Side-chain replacements in a nanobody against a bacterial transcriptional regulator

The surface this nanobody covers belongs to a transcriptional regulator protein from Gammaproteobacteria. It consists largely of strands, where hydrophobic side chains lie among arginines and acidic residues, bordered by short helices and loops. All structures and rankings here express a computed view of the interface, and none comes from a laboratory measurement.

The target sequence, possibly a single domain of the protein, is: MIDSGHVQADAALARRLELPEGAEVYRIRRLRFIDGRAVLYCEHYLNPAYFAGILDADLTQSLTALYAERYGIRYGRVRFDMLPTLLPQEAATMLKVTYGSPSLFITRVNRDQHDRVIDCDLEYWRYDALHIDVEAVANDEG

The starting nanobody is: QVQLQESGGGLVQPGGSLRLSCAASGTIDYDDPLGWYRQAPGKERELVASILPFGITIYAESVEGRFTISRDNVKNTLYLQMNSLKPEDTAMYYCRDIFGNSWGQGTQVTVSS

The predicted pose of the binder on its target:
């Protein structure tokens, strides 16, 4: 858990969340580890209409569990976009790598069980922490 | 509150194959890596393979090319296909929800002639 608060959505984020540009949204920032090594920097952008009061909750817990237990929200349809990118300065700092280091950038737009867009996640995965299979299934090459 | 239950271990000859299964129950964060770890007698537990959201995988160097991790989202089950098994692969194998820090009970794999 890094921090949480309110931000205004830029054009791209607003489009992903289906909100007007400049709309106020919640932002939750987390750093995730595998065996003590930071591998993922996340920015979670939540539509406040569905998550009133969430910034007062314990945000170190499973967000998926928190959504279900407190708000009755379960993920339904999810859209992913993945592209190789250079880490922006803040993400590189959090992951303890050089600014501009290669990463896998994943944008995730989540809909709930009623097909409403509820949040958008920006994920910056360390380049050297990933192995990608084209069919989304790992194959033994050996 | 994820609960993990492994199965599929056993005795196999060198060069043989086994498929381990891990049934997951409860809520898993979509961005939680699931993984297989192993612990041989007298050694520390080590990561064997993990699978991230979208089928992104990580393998230990010692098993790359021989083991395949996969996930069935309908059954909420994690698999480890182990081919070309060697005596060095003998260990207790554990399933883990890595970000949630939950472990299964383990399943024994023994590779001997």
């Amino acid at each position: 858990m890094i921090d949480s608060g309110h931000v205004q959505a830029d054009a791209a984020l607003a489009r992903r969340l289906e909100l007007p540009e400049g709309a106020e949204v919640y932002r939750i920032r987390r750093l995730r580890f595998i065996d003590g090594r930071a591998v993922l920097y996340c920015e979670h952008y939540l539509n406040p209409a569905y998550f009133a009061g969430i910034l007062d909750a314990d945000l170190t817990q499973s967000l998926t569990a928190l959504y279900a237990e407190r708000y009755g929200i379960r993920y339904g349809r999810v859209r992913f976009d993945m592209l190789p990118t250079l880490l922006p300065q803040e993400a590189a700092t959090m992951l303890k790598v050089t600014y501009g280091s290669p990463s896998l950038f994943i944008t995730r737009v989540n809909r709930d069980q009623h097909d409403r867009v509820i949040d958008c996640d920006l994920e910056y995965w360390r380049y050297d922490a990933l192995h990608i299979d084209v069919e989304a299934v790992a194959n033994d090459e050996g | 509150q994820v609960q993990l239950q492994e199965s599929g271990g056993g005795l196999v000859q060198p060069g043989g194959s086994l498929r381990l299964s891990c049934a997951a129950s409860g809520t898993i964060d979509y961005d939680d890596p699931l993984g297989w770890y192993r612990q041989a007698p007298g050694k520390e537990r080590e990561l064997v393979a993990s699978i991230l959201p979208f089928g992104i995988t990580i393998y230990a160097e010692s098993v790359e090319g021989r083991f395949t991790i996969s996930r069935d989202n309908v059954k909420n089950t994690l698999y480890l296909q182990m081919n070309s098994l060697k005596p060095e692969d003998t260990a207790m194998y554990y399933c883990r929800d890595i970000f949630g820090n939950s472990w299964g009970q383990g399943t024994q794999v023994t590779v001997s002639s």

Residues are numbered sequentially along each chain, without an antibody numbering scheme. Every replacement is in the binder, and each mutant is compared with its parent, the best design up to that point.

The first mutant changes isoleucine 28 to arginine and phenylalanine 54 to tyrosine, and it ranks lower. In the parent, Ile28 of CDR1 only grazes target Thr64, while Phe54 of CDR2 rests on target Phe80, Met82 and Ile106. A hydroxyl may be unwelcome on that nonpolar patch, but the mutant has no reliable placement, and the arginine could also be responsible.

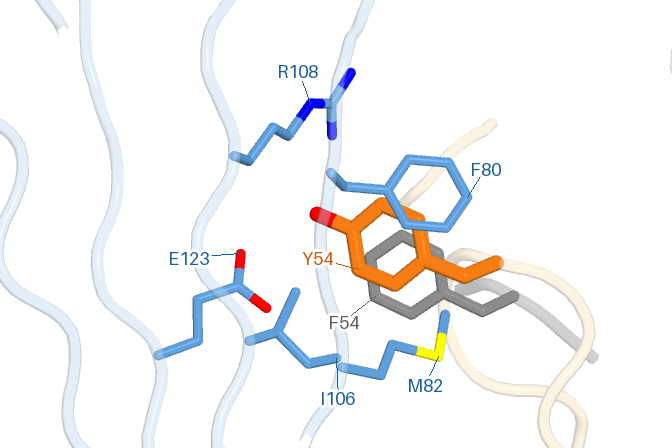
Phenylalanine 54 to tyrosine beside target Phe80, Met82 and Ile106, with the old side chain gray, the new one orange and target residues blue. In every panel, a dashed line is a polar contact in that particular model; the text follows the consensus of the predictions, so the two can differ.

Replacing proline 33 with isoleucine and phenylalanine 99 with isoleucine has a strongly negative predicted effect. Pro33 of CDR1 lies against target Ile34, and Phe99 of CDR3 spans target Arg32, Phe33, Val39, Leu40 and Trp125. The mutant's position is uncertain, though a smaller, branched side chain plausibly cannot cover what the ring does.

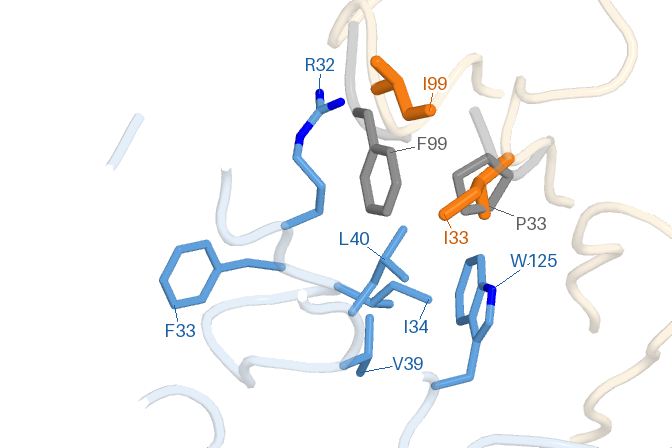
Phenylalanine 99 to isoleucine and proline 33 to isoleucine, overlaid on the parent's pose near target Phe33, Ile34 and Trp125.

With leucine 52 changed to proline and isoleucine 56 to aspartate, the design ranks lower. These CDR2 residues pack against target Trp125 and Ile132, respectively, in the parent. No dependable arrangement emerges for the mutant. Proline may distort the loop, and aspartate brings charge to a hydrophobic contact.

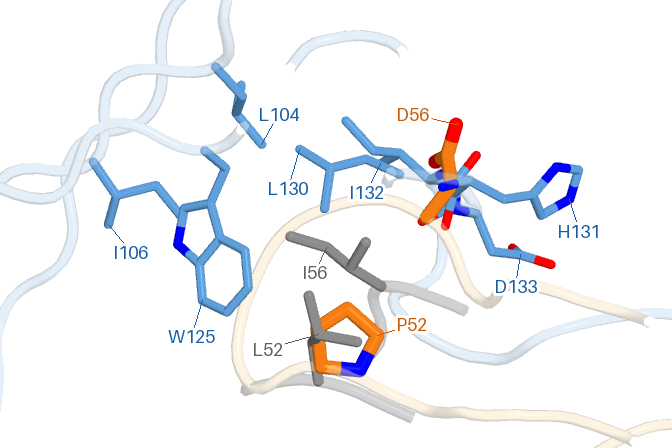
Isoleucine 56 to aspartate and leucine 52 to proline, superposed on the parent's pose near target Trp125 and Ile132.

Changing aspartate 29 to leucine, tyrosine 30 to asparagine and aspartate 32 to glutamate sends the ranking far lower. In the parent's CDR1, Asp29 brushes target Ser62, Leu63 and Thr64, and Asp32 forms a salt bridge with target Arg32. Tyr30 packs against target Tyr75 and Arg108 and hydrogen-bonds to target Asp121. Losing its ring is a plausible cost, but the mutant cannot be placed well enough to tell.

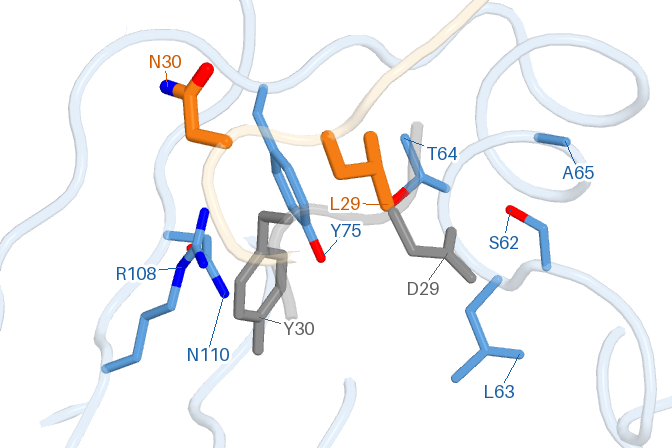
Aspartate 29 to leucine and tyrosine 30 to asparagine, laid onto the parent's pose near target Thr64, Tyr75 and Arg108.

The predicted effect of phenylalanine 54 to methionine with threonine 57 to asparagine is negative. Thr57 of CDR2 only skims target Leu130 and His131, whereas Phe54 occupies the patch around target Phe80. Methionine keeps the nonpolar character but may be too flexible, a tentative reading because the docking is unresolved.

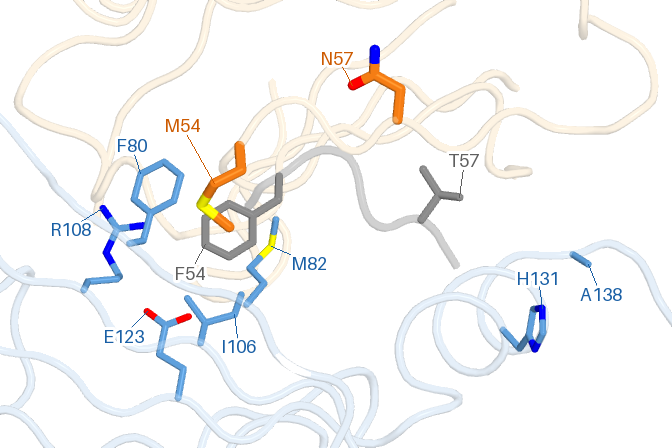
Phenylalanine 54 to methionine and threonine 57 to asparagine, with target Phe80, Met82, Ile106 and His131.

A mutant combining tyrosine 30 to leucine, leucine 52 to phenylalanine and proline 53 to glutamine ranks lower. It removes the ring that meets target Tyr75 and Arg108 and adds bulk beside target Trp125. Pro53 of CDR2 has no consistent target contact, but may shape its loop. Without a trustworthy model of the mutant, these possibilities remain unseparated.

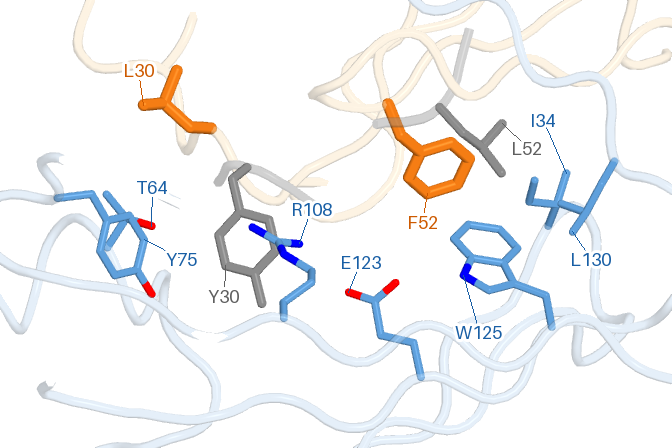
Tyrosine 30 to leucine and leucine 52 to phenylalanine, with target Tyr75, Arg108 and Trp125.

Changing phenylalanine 54 to valine and isoleucine 98 to phenylalanine has a positive predicted effect. Val54 still meets target Phe80, Met82 and Ile106, so this patch needs no aromatic partner. In CDR3, Phe98 keeps the contact with target Ile34 and also reaches target Leu130. The binder shifts, giving Asp29 and Asp31 salt bridges to target Arg32 and bringing Pro33 against target Leu130. Its framework Tyr37 leaves target Asp35, and its Ile56 leaves target Ile132. The redistributed bulk may seat the loops better, and both replacements pass into the new parent.

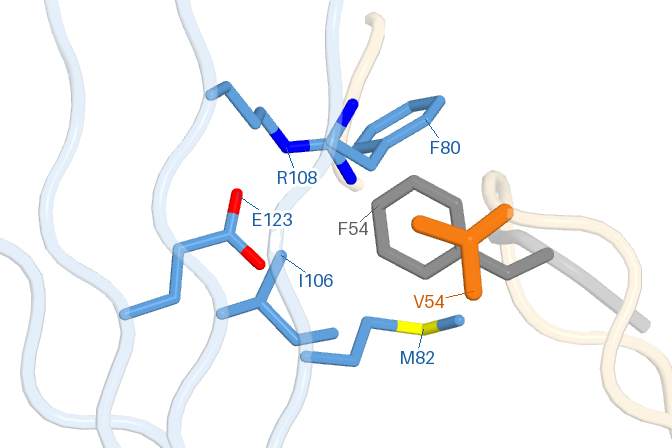
Phenylalanine 54 to valine, with target Phe80, Met82 and Ile106.

Tyrosine 30 to aspartate, leucine 52 to lysine and phenylalanine 99 to isoleucine together rank much lower. The parent's Tyr30 lies on target Tyr75 and Arg108, its Leu52 on target Trp125 and Leu130, and its Phe99 across the patch around target Phe33. The mutant finds no convincing position, probably because charged or smaller side chains disrupt this packing.

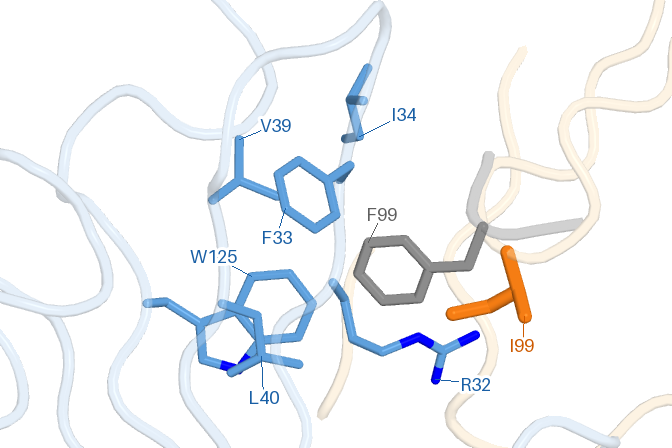
Phenylalanine 99 to isoleucine, overlaid on the parent's pose among target Arg32, Phe33, Val39, Leu40 and Trp125.

For proline 33 to isoleucine with phenylalanine 98 to isoleucine, the predicted effect is strongly negative. Both positions lose target Leu130, although Ile33 touches target Ile34 and Trp125, and Ile98 retains target Ile34. Binder Val54 also leaves target Ile106, and Phe99 leaves target Ile34 and Trp125. New polar contacts, from Asp31 to target Arg30 and Tyr37 to target Asp35, apparently do not compensate.

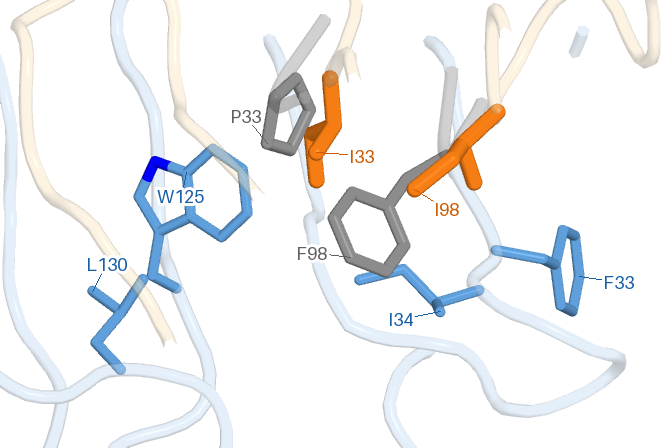
Proline 33 to isoleucine and phenylalanine 98 to isoleucine, with target Ile34, Trp125 and Leu130.

The design ranks higher with threonine 27 changed to isoleucine, aspartate 31 to proline and proline 33 to isoleucine. In CDR1, Asp31 pairs with target Arg32 but also sits near the like charge of target Glu123. Pro31 gives up both and packs against target Leu40, Cys42 and Glu123, a likely source of the gain, though not an isolated one. Ile27 keeps target Thr64 and Ala65, and Ile33 keeps target Trp125 and Leu130, showing that isoleucine can be accommodated there. Hydrogen bonds appear from binder Asp29 to the backbone of target Thr64, and from the binder's Tyr30 backbone to target Arg30. All three replacements are carried forward.

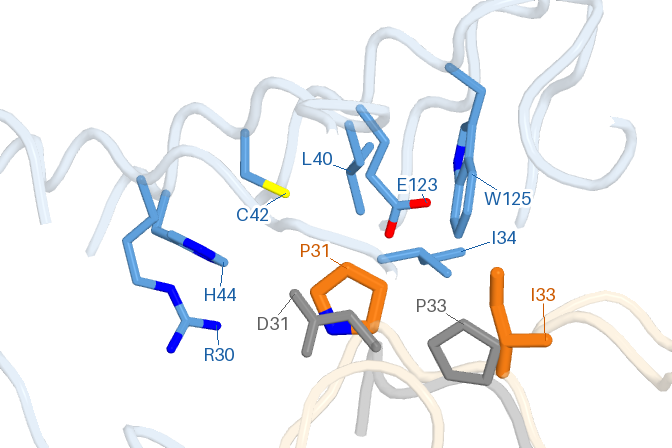
Aspartate 31 to proline and proline 33 to isoleucine, with target Leu40, Cys42, Glu123 and Trp125.

Aspartate 29 to methionine, paired with isoleucine 56 to leucine, ranks far lower. The parent's Asp29 bridges target Arg30 and Arg32 and hydrogen-bonds to target Ser62, Thr64 and the backbone of Leu63 and Thr64. Methionine, lacking a carboxylate, merely grazes target Arg32. Binder Tyr30 gains a hydrogen bond to target Arg108 but loses its backbone bonds and target Tyr75, while Leu56 leaves target Met82 and just brushes Leu104. The collapse of the polar network is the likelier cause.

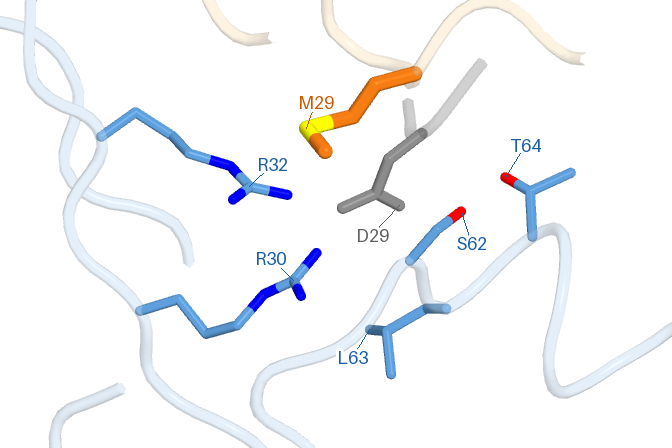
Aspartate 29 to methionine, with target Arg30, Arg32, Ser62, Leu63 and Thr64.

Proline 53 to serine, valine 54 to isoleucine and phenylalanine 98 to isoleucine leave the ranking essentially unchanged. Ile54 covers the same patch as valine, Ser53 leaves target Trp125, and Ile98 loses target Leu130. As the binder shifts, its Ile33 loses both those partners and its Asp29 loses a bond to target Ser62. New hydrogen bonds, from Tyr37 to target Asp35 and the Phe99 backbone to target Arg32, may balance this. Phe98 thus seems dispensable in this setting, and the parent is retained.

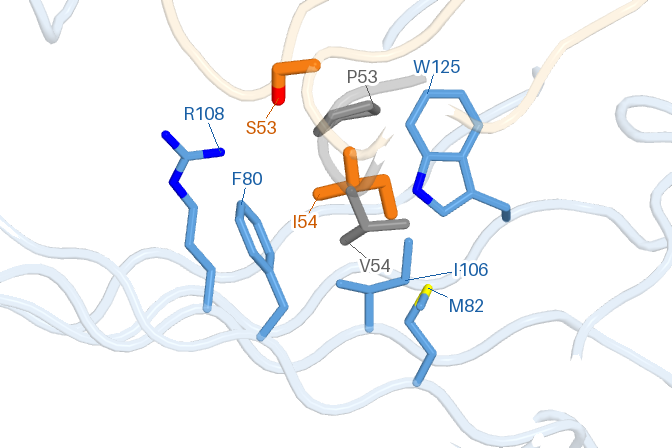
Valine 54 to isoleucine and proline 53 to serine, with target Phe80, Met82, Ile106 and Trp125.

A negative predicted effect follows from aspartate 29 to glutamate, valine 54 to leucine and isoleucine 58 to leucine. Glu29 keeps the salt bridges to target Arg30 and Arg32 but loses the hydrogen bonds along target Ser62 to Thr64, suggesting that length matters as well as charge. The binder's Tyr30 backbone also releases target Arg30. In CDR2, Leu54 no longer meets target Ile106, while Leu58 preserves the contact with target Leu130.

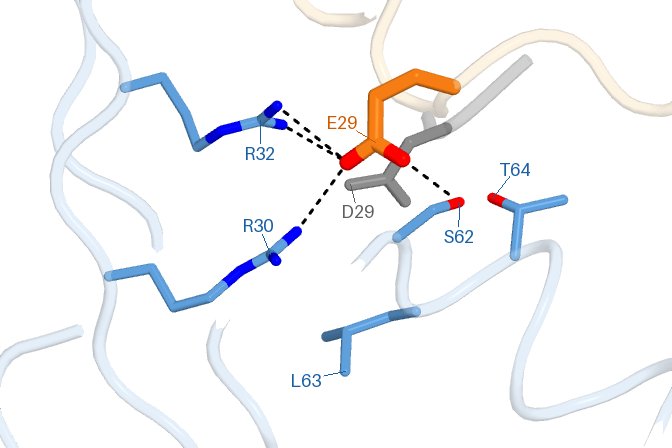
Aspartate 29 to glutamate, with target Arg30, Arg32, Ser62 and Thr64.

Changing aspartate 32 to tyrosine and proline 53 to serine moves the design higher in the ranking. Tyr32, like the aspartate in the parent, only brushes target Trp125. Ser53 gives up proline's packing on that residue, and binder Ile56 loses its packing on target Met82. The contacts do not explain the improvement. This mutant becomes the parent.

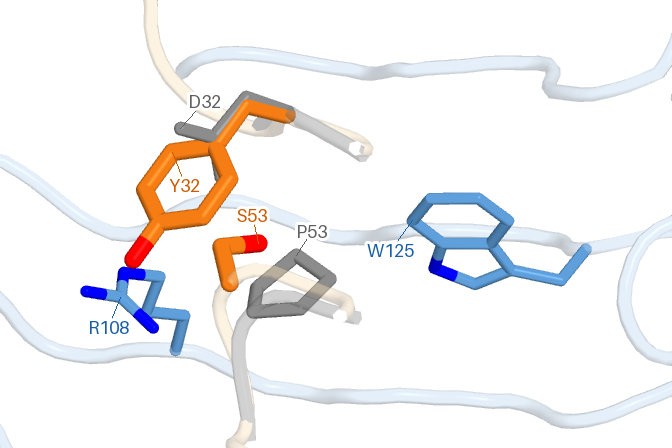
Proline 53 to serine and aspartate 32 to tyrosine, with target Arg108 and Trp125.

The predicted effect of isoleucine 33 to valine with isoleucine 56 to valine is neutral. Val33 still meets target Trp125, and Val56 packs against target Met82 where isoleucine only grazes it, while binder Pro31 loses target Trp125. These small changes appear to cancel, and the parent stands.

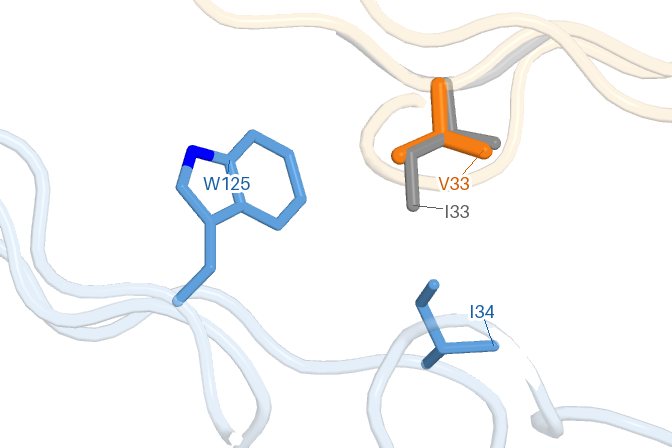
Isoleucine 33 to valine, with target Ile34 and Trp125.

The best design carries Ile27, Pro31, Tyr32, Ile33, Ser53, Val54 and Phe98. It ranks far higher than the starting nanobody, although its interface is predicted with only moderate confidence. Its sequence is: QVQLQESGGGLVQPGGSLRLSCAASGIIDYPYILGWYRQAPGKERELVASILSVGITIYAESVEGRFTISRDNVKNTLYLQMNSLKPEDTAMYYCRDFFGNSWGQGTQVTVSS

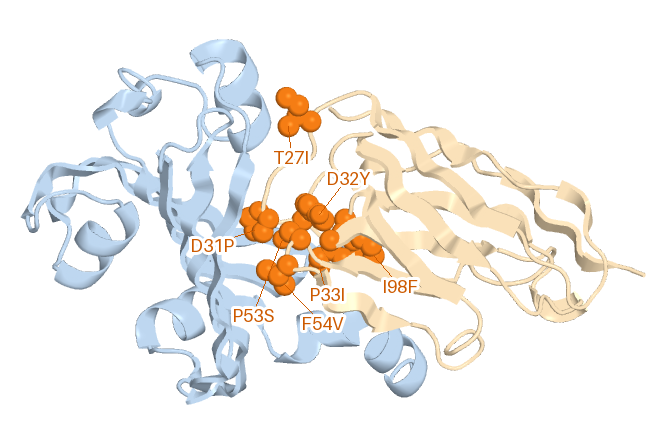
The final complex, with the target pale blue, the binder pale orange and side chains that differ from the start as orange spheres.

Since replacements are always tested in combination, the preference at any one position is an inference. In CDR1, the predictions favor a short carboxylate at position 29 between target Arg30, Arg32 and Thr64, tyrosine at 30 against target Tyr75 and Arg108, and a compact, uncharged residue at 31 beside target Glu123. Around target Trp125 and Leu130, they favor aliphatic side chains at binder positions 33, 52 and 58. Binder position 54 suits valine or isoleucine against target Phe80, Met82 and Ile106. In CDR3, the favored arrangement has Arg96 paired with target Asp35, a hydrophobic residue at 98 on target Ile34, and phenylalanine at 99 across the neighboring strands. The changes to avoid, on the same computed evidence, are lengthening or neutralizing the binder's Asp29, removing its rings at 30 or 99, and placing charge on the hydrophobic contacts of CDR2.